Substitutions in a minibinder against a peptidase M15A domain protein

The starting design is an 89-residue minibinder that lays its third helix and C-terminal tail across its target, a peptidase M15A C-terminal domain-containing protein.

Target sequence: MNLSPHFTLAEMTATSTGLDNTAPQNIVDALTNTASQMETVRDLLGGLPIIVNSGYRSPAVNAKVGGVPSSQHLKGQAVDFVCPKFGTPEQIARRIIASDIEFDQIIMEGTWVHISFVKGGPNRRQSLKSTPGGYAVFS

Starting design: QKLKLSEEEAEKLFSKFAKRNNLGTPDFNTPDFFKKLAEKDREKFISLLLKYYEAVKNNDEELEKEIVREIMQFFREVRHELGFNRFFQ

Structure prediction before any mutation:
């Protein structure tokens, strides 16, 4: 099922955990907005292929991978991704931050980028990076 | 009974993977990365790298993407061995 021209439900629910990650309809609705916003991100990055590492995480998947209980992945609002043909995760995050895209949260995780979108808002444009001490402001 | 690589061979495989995939961050793709991992995690990562290169050799782009996803999940699992907080968004 295509959520948008370049993003499928299958890739947005893919998991390496072996656990059930079937999205209920309310999550499919949220993922449809997320995919639409990711099309804008894809265009910003030159239309180059985006690899989705993680989209929706069921409660079981989120616990298995060490996600926080407040993770927007649980709500179908977040994507962990890379775009190797465009650049590094840092270059990707900086390009998105320099744009007018209305993301809620972007995190430079080191080897991937986490981005989230809330349909109907609010969208904070919060920019963070991973550090050994937790998350810090990324600029 | 698993295929065994020297640390140097494993580091070369990782370095090539990191360059090909534009990882960019030295914390996860430095030579010391393997020294910080527990033996089971090192073996798992080497296995993933070998699967990755087999997919590349076979021009299996969908499997290649799946294995990149698995490797990124592996990085999440081992963050604490590198001194990062285990929990993330």
């Amino acid at each position: 099922m295509n959520l948008s021209p370049h993003f499928t439900l299958a890739e947005m629910t893919a998991t390496s955990t072996g656990l059930d990650n079937t999205a209920p309809q309310n999550i499919v609705d949220a993922l449809t907005n997320t995919a639409s916003q990711m099309e804008t991100v894809r265009d910003l990055l030159g239309g180059l292929p985006i690899i989705v590492n993680s989209g929706y995480r069921s409660p079981a998947v989120n616990a298995k991978v060490g996600g926080v209980p407040s993770s927007q992945h649980l709500k179908g609002q977040a994507v962990d991704f890379v775009c190797p043909k465009f650049g590094t995760p840092e270059q990707i995050a900086r390009r998105i931050i320099a744009s007018d895209i209305e993301f809620d949260q972007i995190i430079m995780e080191g080897t991937w980028v986490h981005i989230s979108f809330v349909k109907g808002g609010p969208n904070r444009r919060q920019s963070l990076k991973s550090t050994p001490g937790g998350y810090a402001v990324f600029s | 009974q698993k295929l065994k690589l020297s640390e140097e061979e494993a580091e070369k495989l990782f370095s090539k993977f990191a360059k090909r995939n534009n990882l960019g961050t030295p914390d996860f793709n430095t030579p010391d990365f393997f020294k910080k991992l527990a033996e089971k995690d090192r073996e798992k990562f080497i296995s993933l790298l070998l699967k990755y290169y087999e997919a590349v050799k076979n021009n299996d782009e969908e499997l290649e993407k799946e294995i990149v996803r698995e490797i990124m999940q592996f990085f999440r699992e081992v963050r604490h061995e590198l001194g990062f907080n285990r929990f993330f968004q």

Along that helix, binder K65, V68, R69 and M72 cover the target strand from I51 to N53, and binder R76 forms a salt bridge with target D80. In the tail, F88 pairs its backbone with target G66 and V68, while Q89 lies against target I107 and Y135. All structures here are modeled, and every verdict on binding is predicted from them, not measured.

The first mutant, E70Q, removes the charge from a helix residue that grazes target S16. Predicted affinity is essentially unchanged. The glutamine finds no lasting partner, suggesting a peripheral position, and the starting design stays.

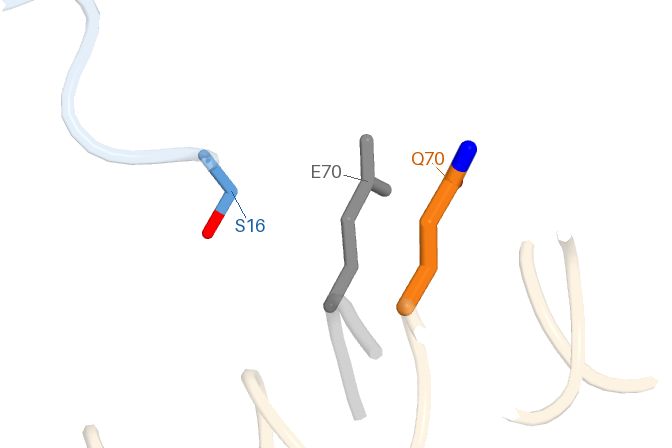
E70Q near target S16, with the old side chain gray, the new one orange and the target blue. Throughout, dashed lines are the polar contacts of just the one model drawn; the text follows the consensus of the predictions, so the two can differ.

E70N+F88I revisits that position and replaces the tail ring resting on target V65 and G66. The pair is predicted to be tolerated, without gain, and is not kept. Isoleucine loses the packing but retains the backbone hydrogen bonds, which may matter more than the ring.

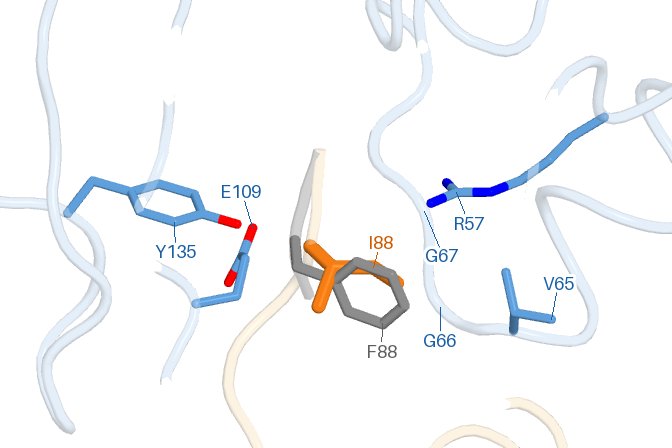
F88I with target R57, V65, G66, G67, E109 and Y135.

In K65Q+N85S, the original lysine leans on target I51 and the asparagine skims target P132. Predicted binding holds level, so the starting design remains. Both new residues keep those contacts, so covering I51 apparently needs no positive charge.

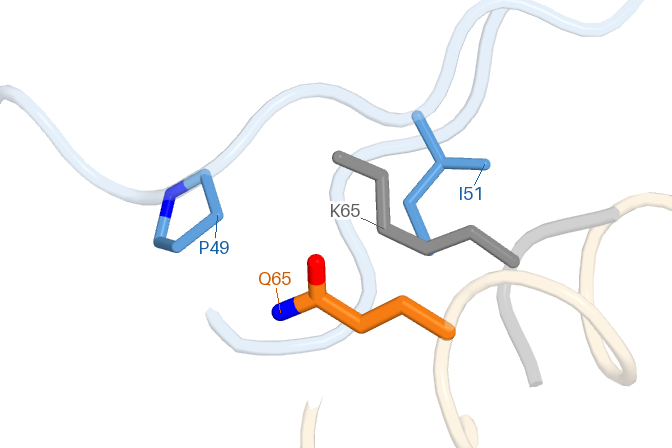
K65Q beside target P49 and I51.

H80F changes a third-helix histidine that has no consistent contact with the target. This mutant is predicted to bind more tightly and becomes the best design so far. The phenylalanine settles onto target V65 and G66, and burying that loop surface plausibly outweighs the loss of binder R79's polar links to target E109 and S130.

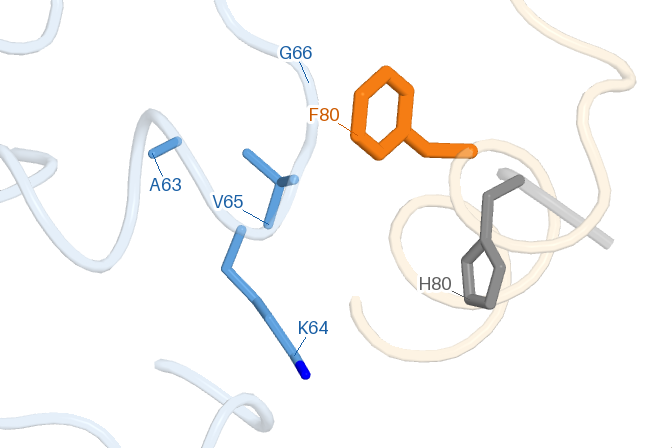
H80F with target A63 to G66, the old binder laid onto the new pose.

R69L+R86I replaces two arginines: R69 lies against target A14 and V52, and R86 hydrogen-bonds to the backbone of target T131. Predicted affinity is far lower, and the pair is dropped. Leucine shifts to target I51 and N53, while isoleucine loses the hydrogen bond. This mutant alone cannot apportion the blame.

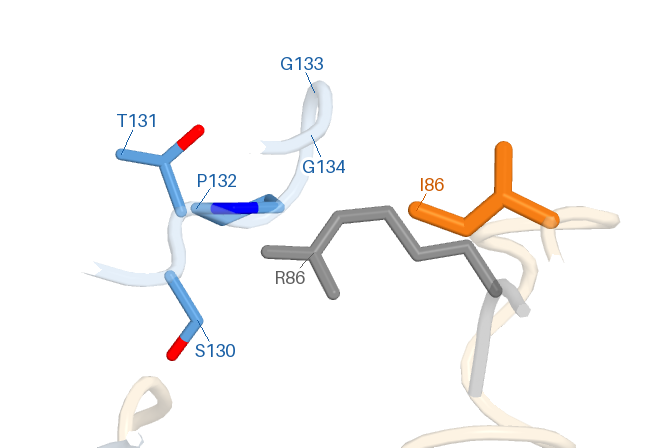
R86I beside target S130 to G134.

R69H+Q89L alters the same helix arginine along with the terminal glutamine, which nestles against target I107, H114 and Y135. It underperforms severely in silico. The binder cannot be placed reliably on the target, so there are no contacts to interpret.

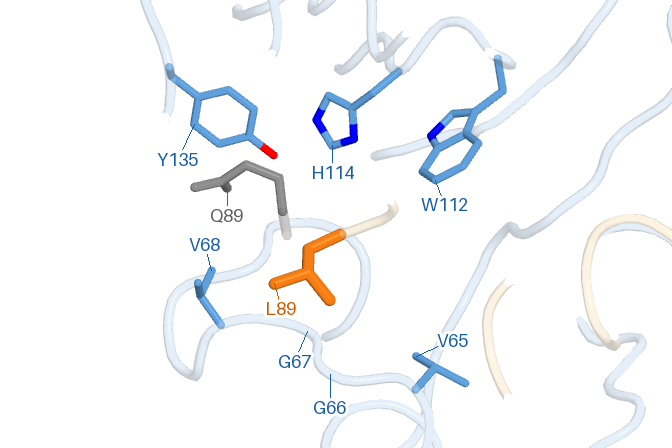
Q89L laid onto the earlier design's pose, with target V65 to V68, W112, H114 and Y135.

T25S+E77L changes a loop threonine lacking any regular target partner and a helix glutamate salt-bridged to target K64. The combination is predicted to improve binding and joins H80F in the best design so far. Leucine contacts target T17 and K64, and binder R69 gains polar links to target E11 and V52. Since S25 stays unengaged, nonpolar packing at 77 is the likelier cause, though it is not tested alone.

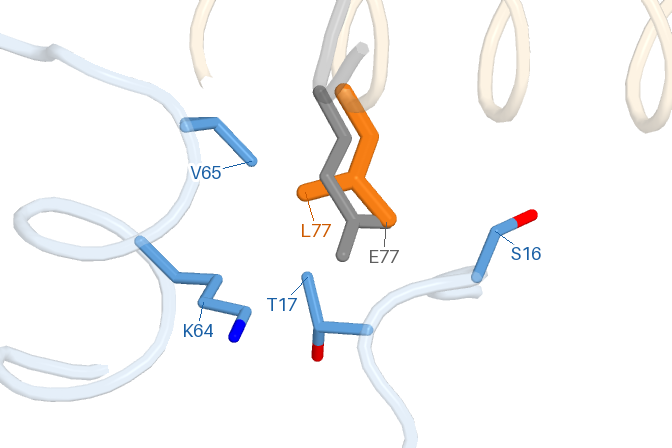
E77L among target S16, T17, K64 and V65.

R86T shortens the tail arginine that bonds to the backbone of target T131 and touches G134 and Y135. Predicted affinity hardly moves, and the substitution is left behind. Threonine gives up these contacts, so they appear dispensable.

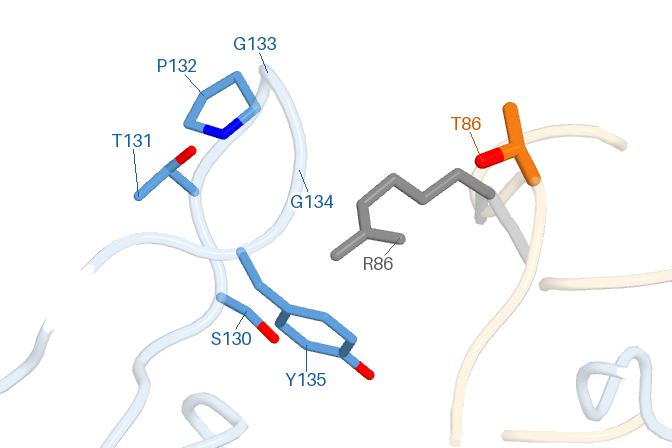
R86T alongside target S130 to Y135.

K65N+M72L acts on the third helix, where the lysine meets target P49 and I51 and the methionine meets target N53, V82 and T111. It outperforms the best design so far in silico, and both substitutions are carried forward. Asparagine keeps I51, leucine keeps N53 and V82, and binder F28 gains target M108, E109 and G110. Shorter side chains may let the binder seat better, but their separate effects are unknown.

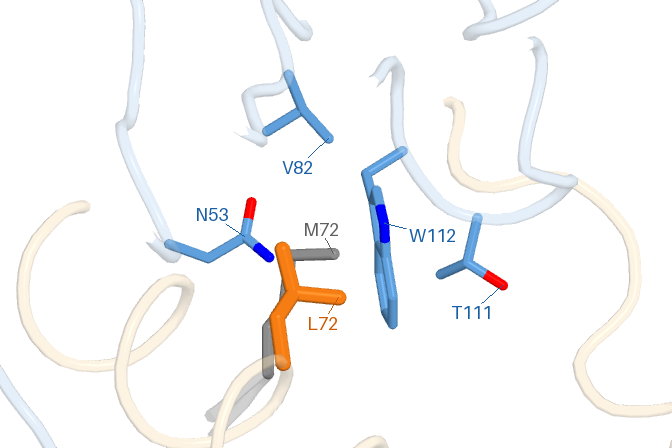
M72L with target N53, V82, T111 and W112.

R69L now comes alone, replacing an arginine that rests on target V52 and N53. It is predicted to be highly damaging. Leucine still reaches the strand at I51 and N53, but binder N21, L23 and F28 lose contacts elsewhere. Arginine's length and polar tip may help set the whole pose, which would also fit both earlier mutants at this position.

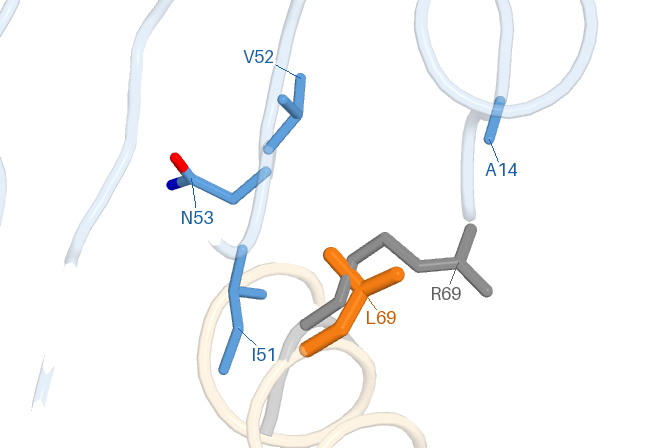
R69L facing target A14, I51, V52 and N53.

In Q73N+E81L, the original glutamine hydrogen-bonds to the backbones of target A14, S16 and N53, whereas the glutamate only brushes target K64. The mutant is predicted to bind much more weakly. Asparagine holds only N53, and leucine makes no lasting contact. Being one carbon shorter, asparagine probably cannot bridge the two target segments, although E81L may contribute.

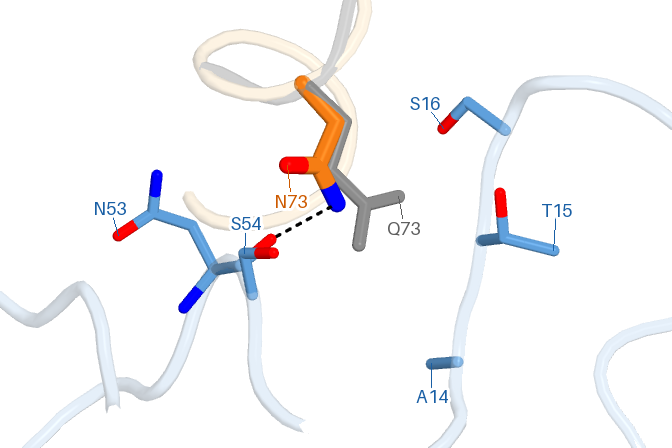
Q73N with target A14, T15, S16, N53 and S54.

A18F+F75Q enlarges an unengaged alanine in the first helix and removes a ring that sits on target T111. The exchange is predicted to be tolerated but brings no advance, so it is not adopted. Glutamine only skims target T111 and W112, while the new F18 reaches T111, perhaps compensating.

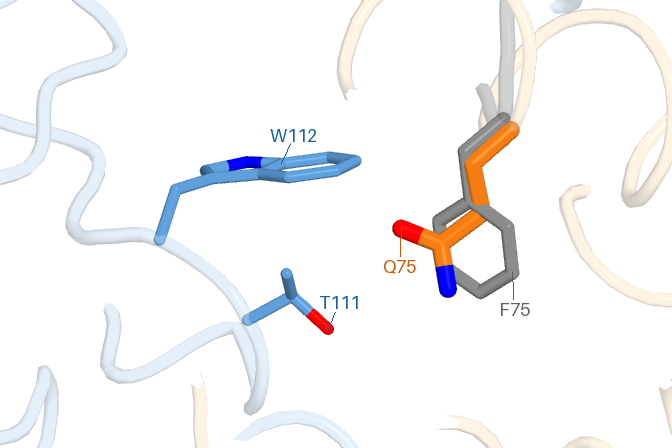
F75Q next to target T111 and W112.

N29D+Q89P changes a loop asparagine lying on target T131 and P132, plus the terminal glutamine, which contacts target I107 and H114 and bonds through its backbone to target R57 and Y135. Together they are predicted to impair binding. Aspartate hydrogen-bonds to target T111 instead, and proline loses H114 and the bond to Y135. Either change could be responsible.

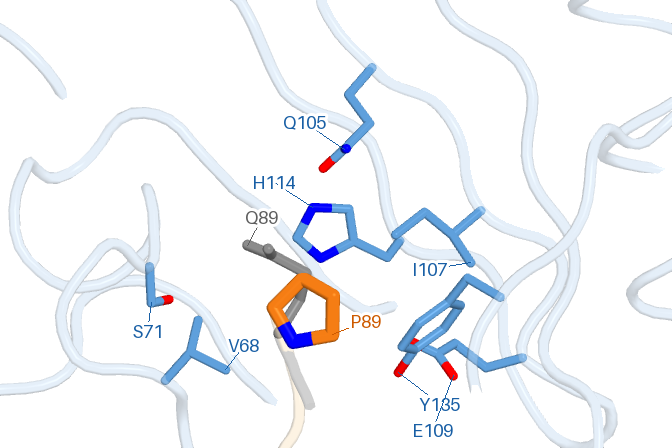
Q89P, from N29D+Q89P, with target residues including I107, H114 and Y135.

F75Q+Q89P combines that proline with removal of the ring on target T111. Predicted affinity is lower. Q75 disengages, and proline keeps target I107 and Y135 but neither H114 nor the backbone hydrogen bonds. Suspicion falls on proline, although F75Q here lacks any help from F18.

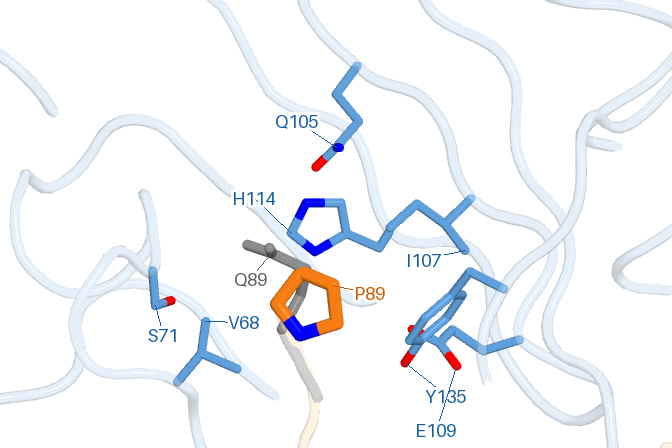
Q89P, from F75Q+Q89P, near target Q105, I107, H114 and Y135.

D27S+Q89P pairs the same terminal substitution with one at a loop aspartate that has no stable hold on the target. This mutant underperforms in silico. Serine is equally unengaged, while proline bonds through its backbone to target S71 and again misses H114, strengthening the case against it.

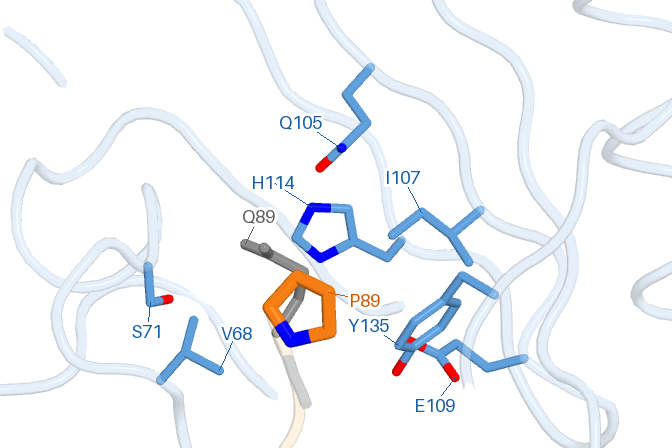
Q89P, from D27S+Q89P, with target S71, I107, H114 and Y135.

F87G strips the side chain from a tail residue in glancing contact with target G66, G67 and V68. Predicted binding is about the same, and the best design so far stands. Glycine grazes target V68 and Y135 while its neighbors trade contacts, suggesting that this ring adds little.

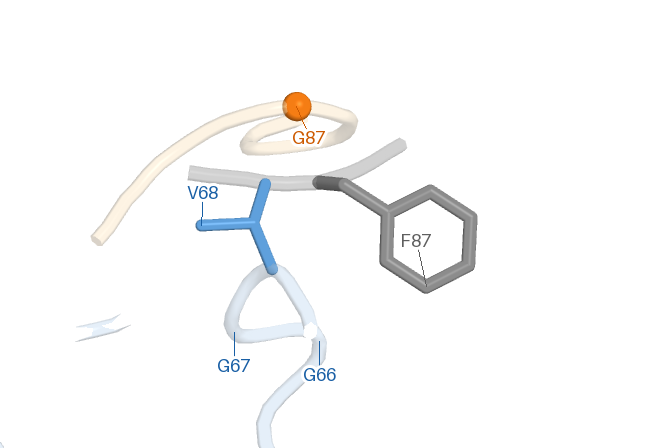
F87G beside target G66, G67 and V68.

N22Y+F80M replaces a loop asparagine bonded to the backbone of target P84 and the ring covering target K64, V65 and G66. The pair is predicted to impair binding greatly. Tyrosine touches target P84, G87 and T88 without the hydrogen bond, and methionine misses K64. Either the lost bond or the reduced cover could account for the drop.

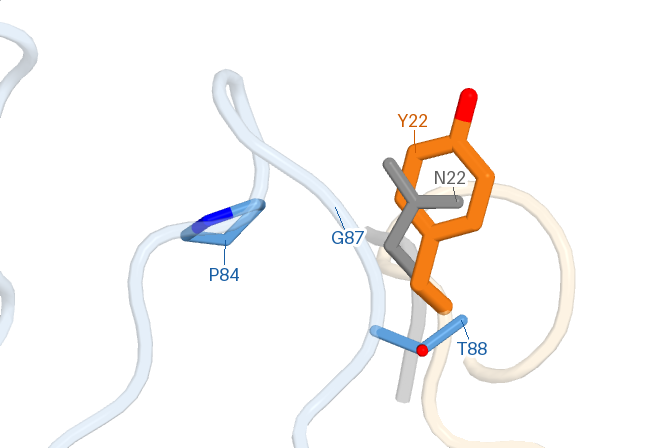
N22Y with target P84, G87 and T88.

N85H+Q89P changes a tail asparagine at the edge of target T131, along with the glutamine against target I107, H114 and Y135. It is predicted to bind more weakly. Histidine only brushes target E109 and Y135, and proline once more loses H114, making it the likelier cause.

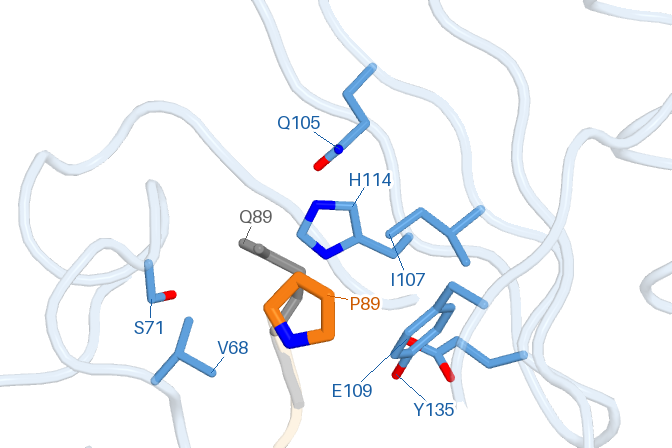
Q89P, from N85H+Q89P, among target I107, E109, H114 and Y135.

L72I+Q89R alters the leucine on target N53 and V82 and gives that same terminal position a long, charged side chain. The combination is predicted to be damaging. Isoleucine keeps both partners, and arginine retains the backbone hydrogen bonds yet loses target H114. Binder F28 also leaves target M108 to G110. The H114 loss echoes the proline mutants, though isoleucine's branching may matter too.

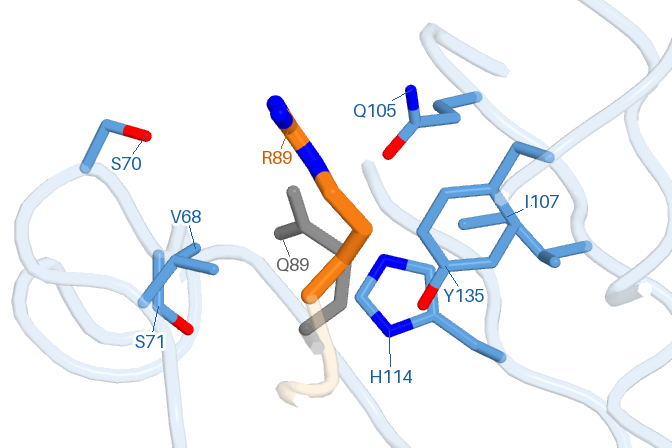
Q89R with target residues including S71, I107, H114 and Y135.

The best design overall carries T25S+K65N+M72L+E77L+H80F. It is predicted to bind far more tightly than the starting design, and its interface is modeled with confidence.

Final design: QKLKLSEEEAEKLFSKFAKRNNLGSPDFNTPDFFKKLAEKDREKFISLLLKYYEAVKNNDEELENEIVREILQFFRLVRFELGFNRFFQ

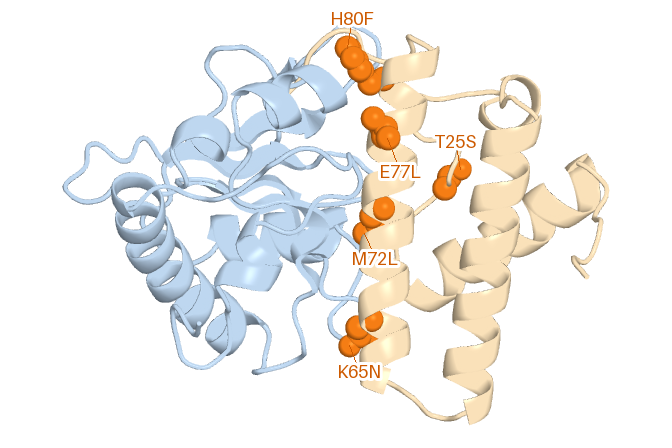
The final complex, with the target pale blue, the binder pale orange and side chains that differ from the start as orange spheres.

Against this target, the predictions favor a helix that combines nonpolar packing with long polar side chains. The clearest gain is phenylalanine at binder position 80, over the target loop from K64 to G66. Leucine at 77 beside it is also favored, as are asparagine at 65 and leucine at 72 along the target strand from I51 to N53, though each arrived in a pair. Binder R69 is best kept against that strand, and Q73 appears to supply the reach needed to join it to target A14 and S16. Binder R76 pairs with target D80 but was never varied.

Beyond the helix, the predictions favor keeping binder N22 bonded to the backbone of target P84, and Q89 against target I107, H114 and Y135, again on evidence from paired substitutions. Binder positions 70 and 85 to 88 look more forgiving. The changes to avoid are leucine at 69 above all and, with less certain attribution, histidine at 69, a shortened side chain at 73, tyrosine at 22 together with methionine at 80, and proline, arginine or leucine at 89.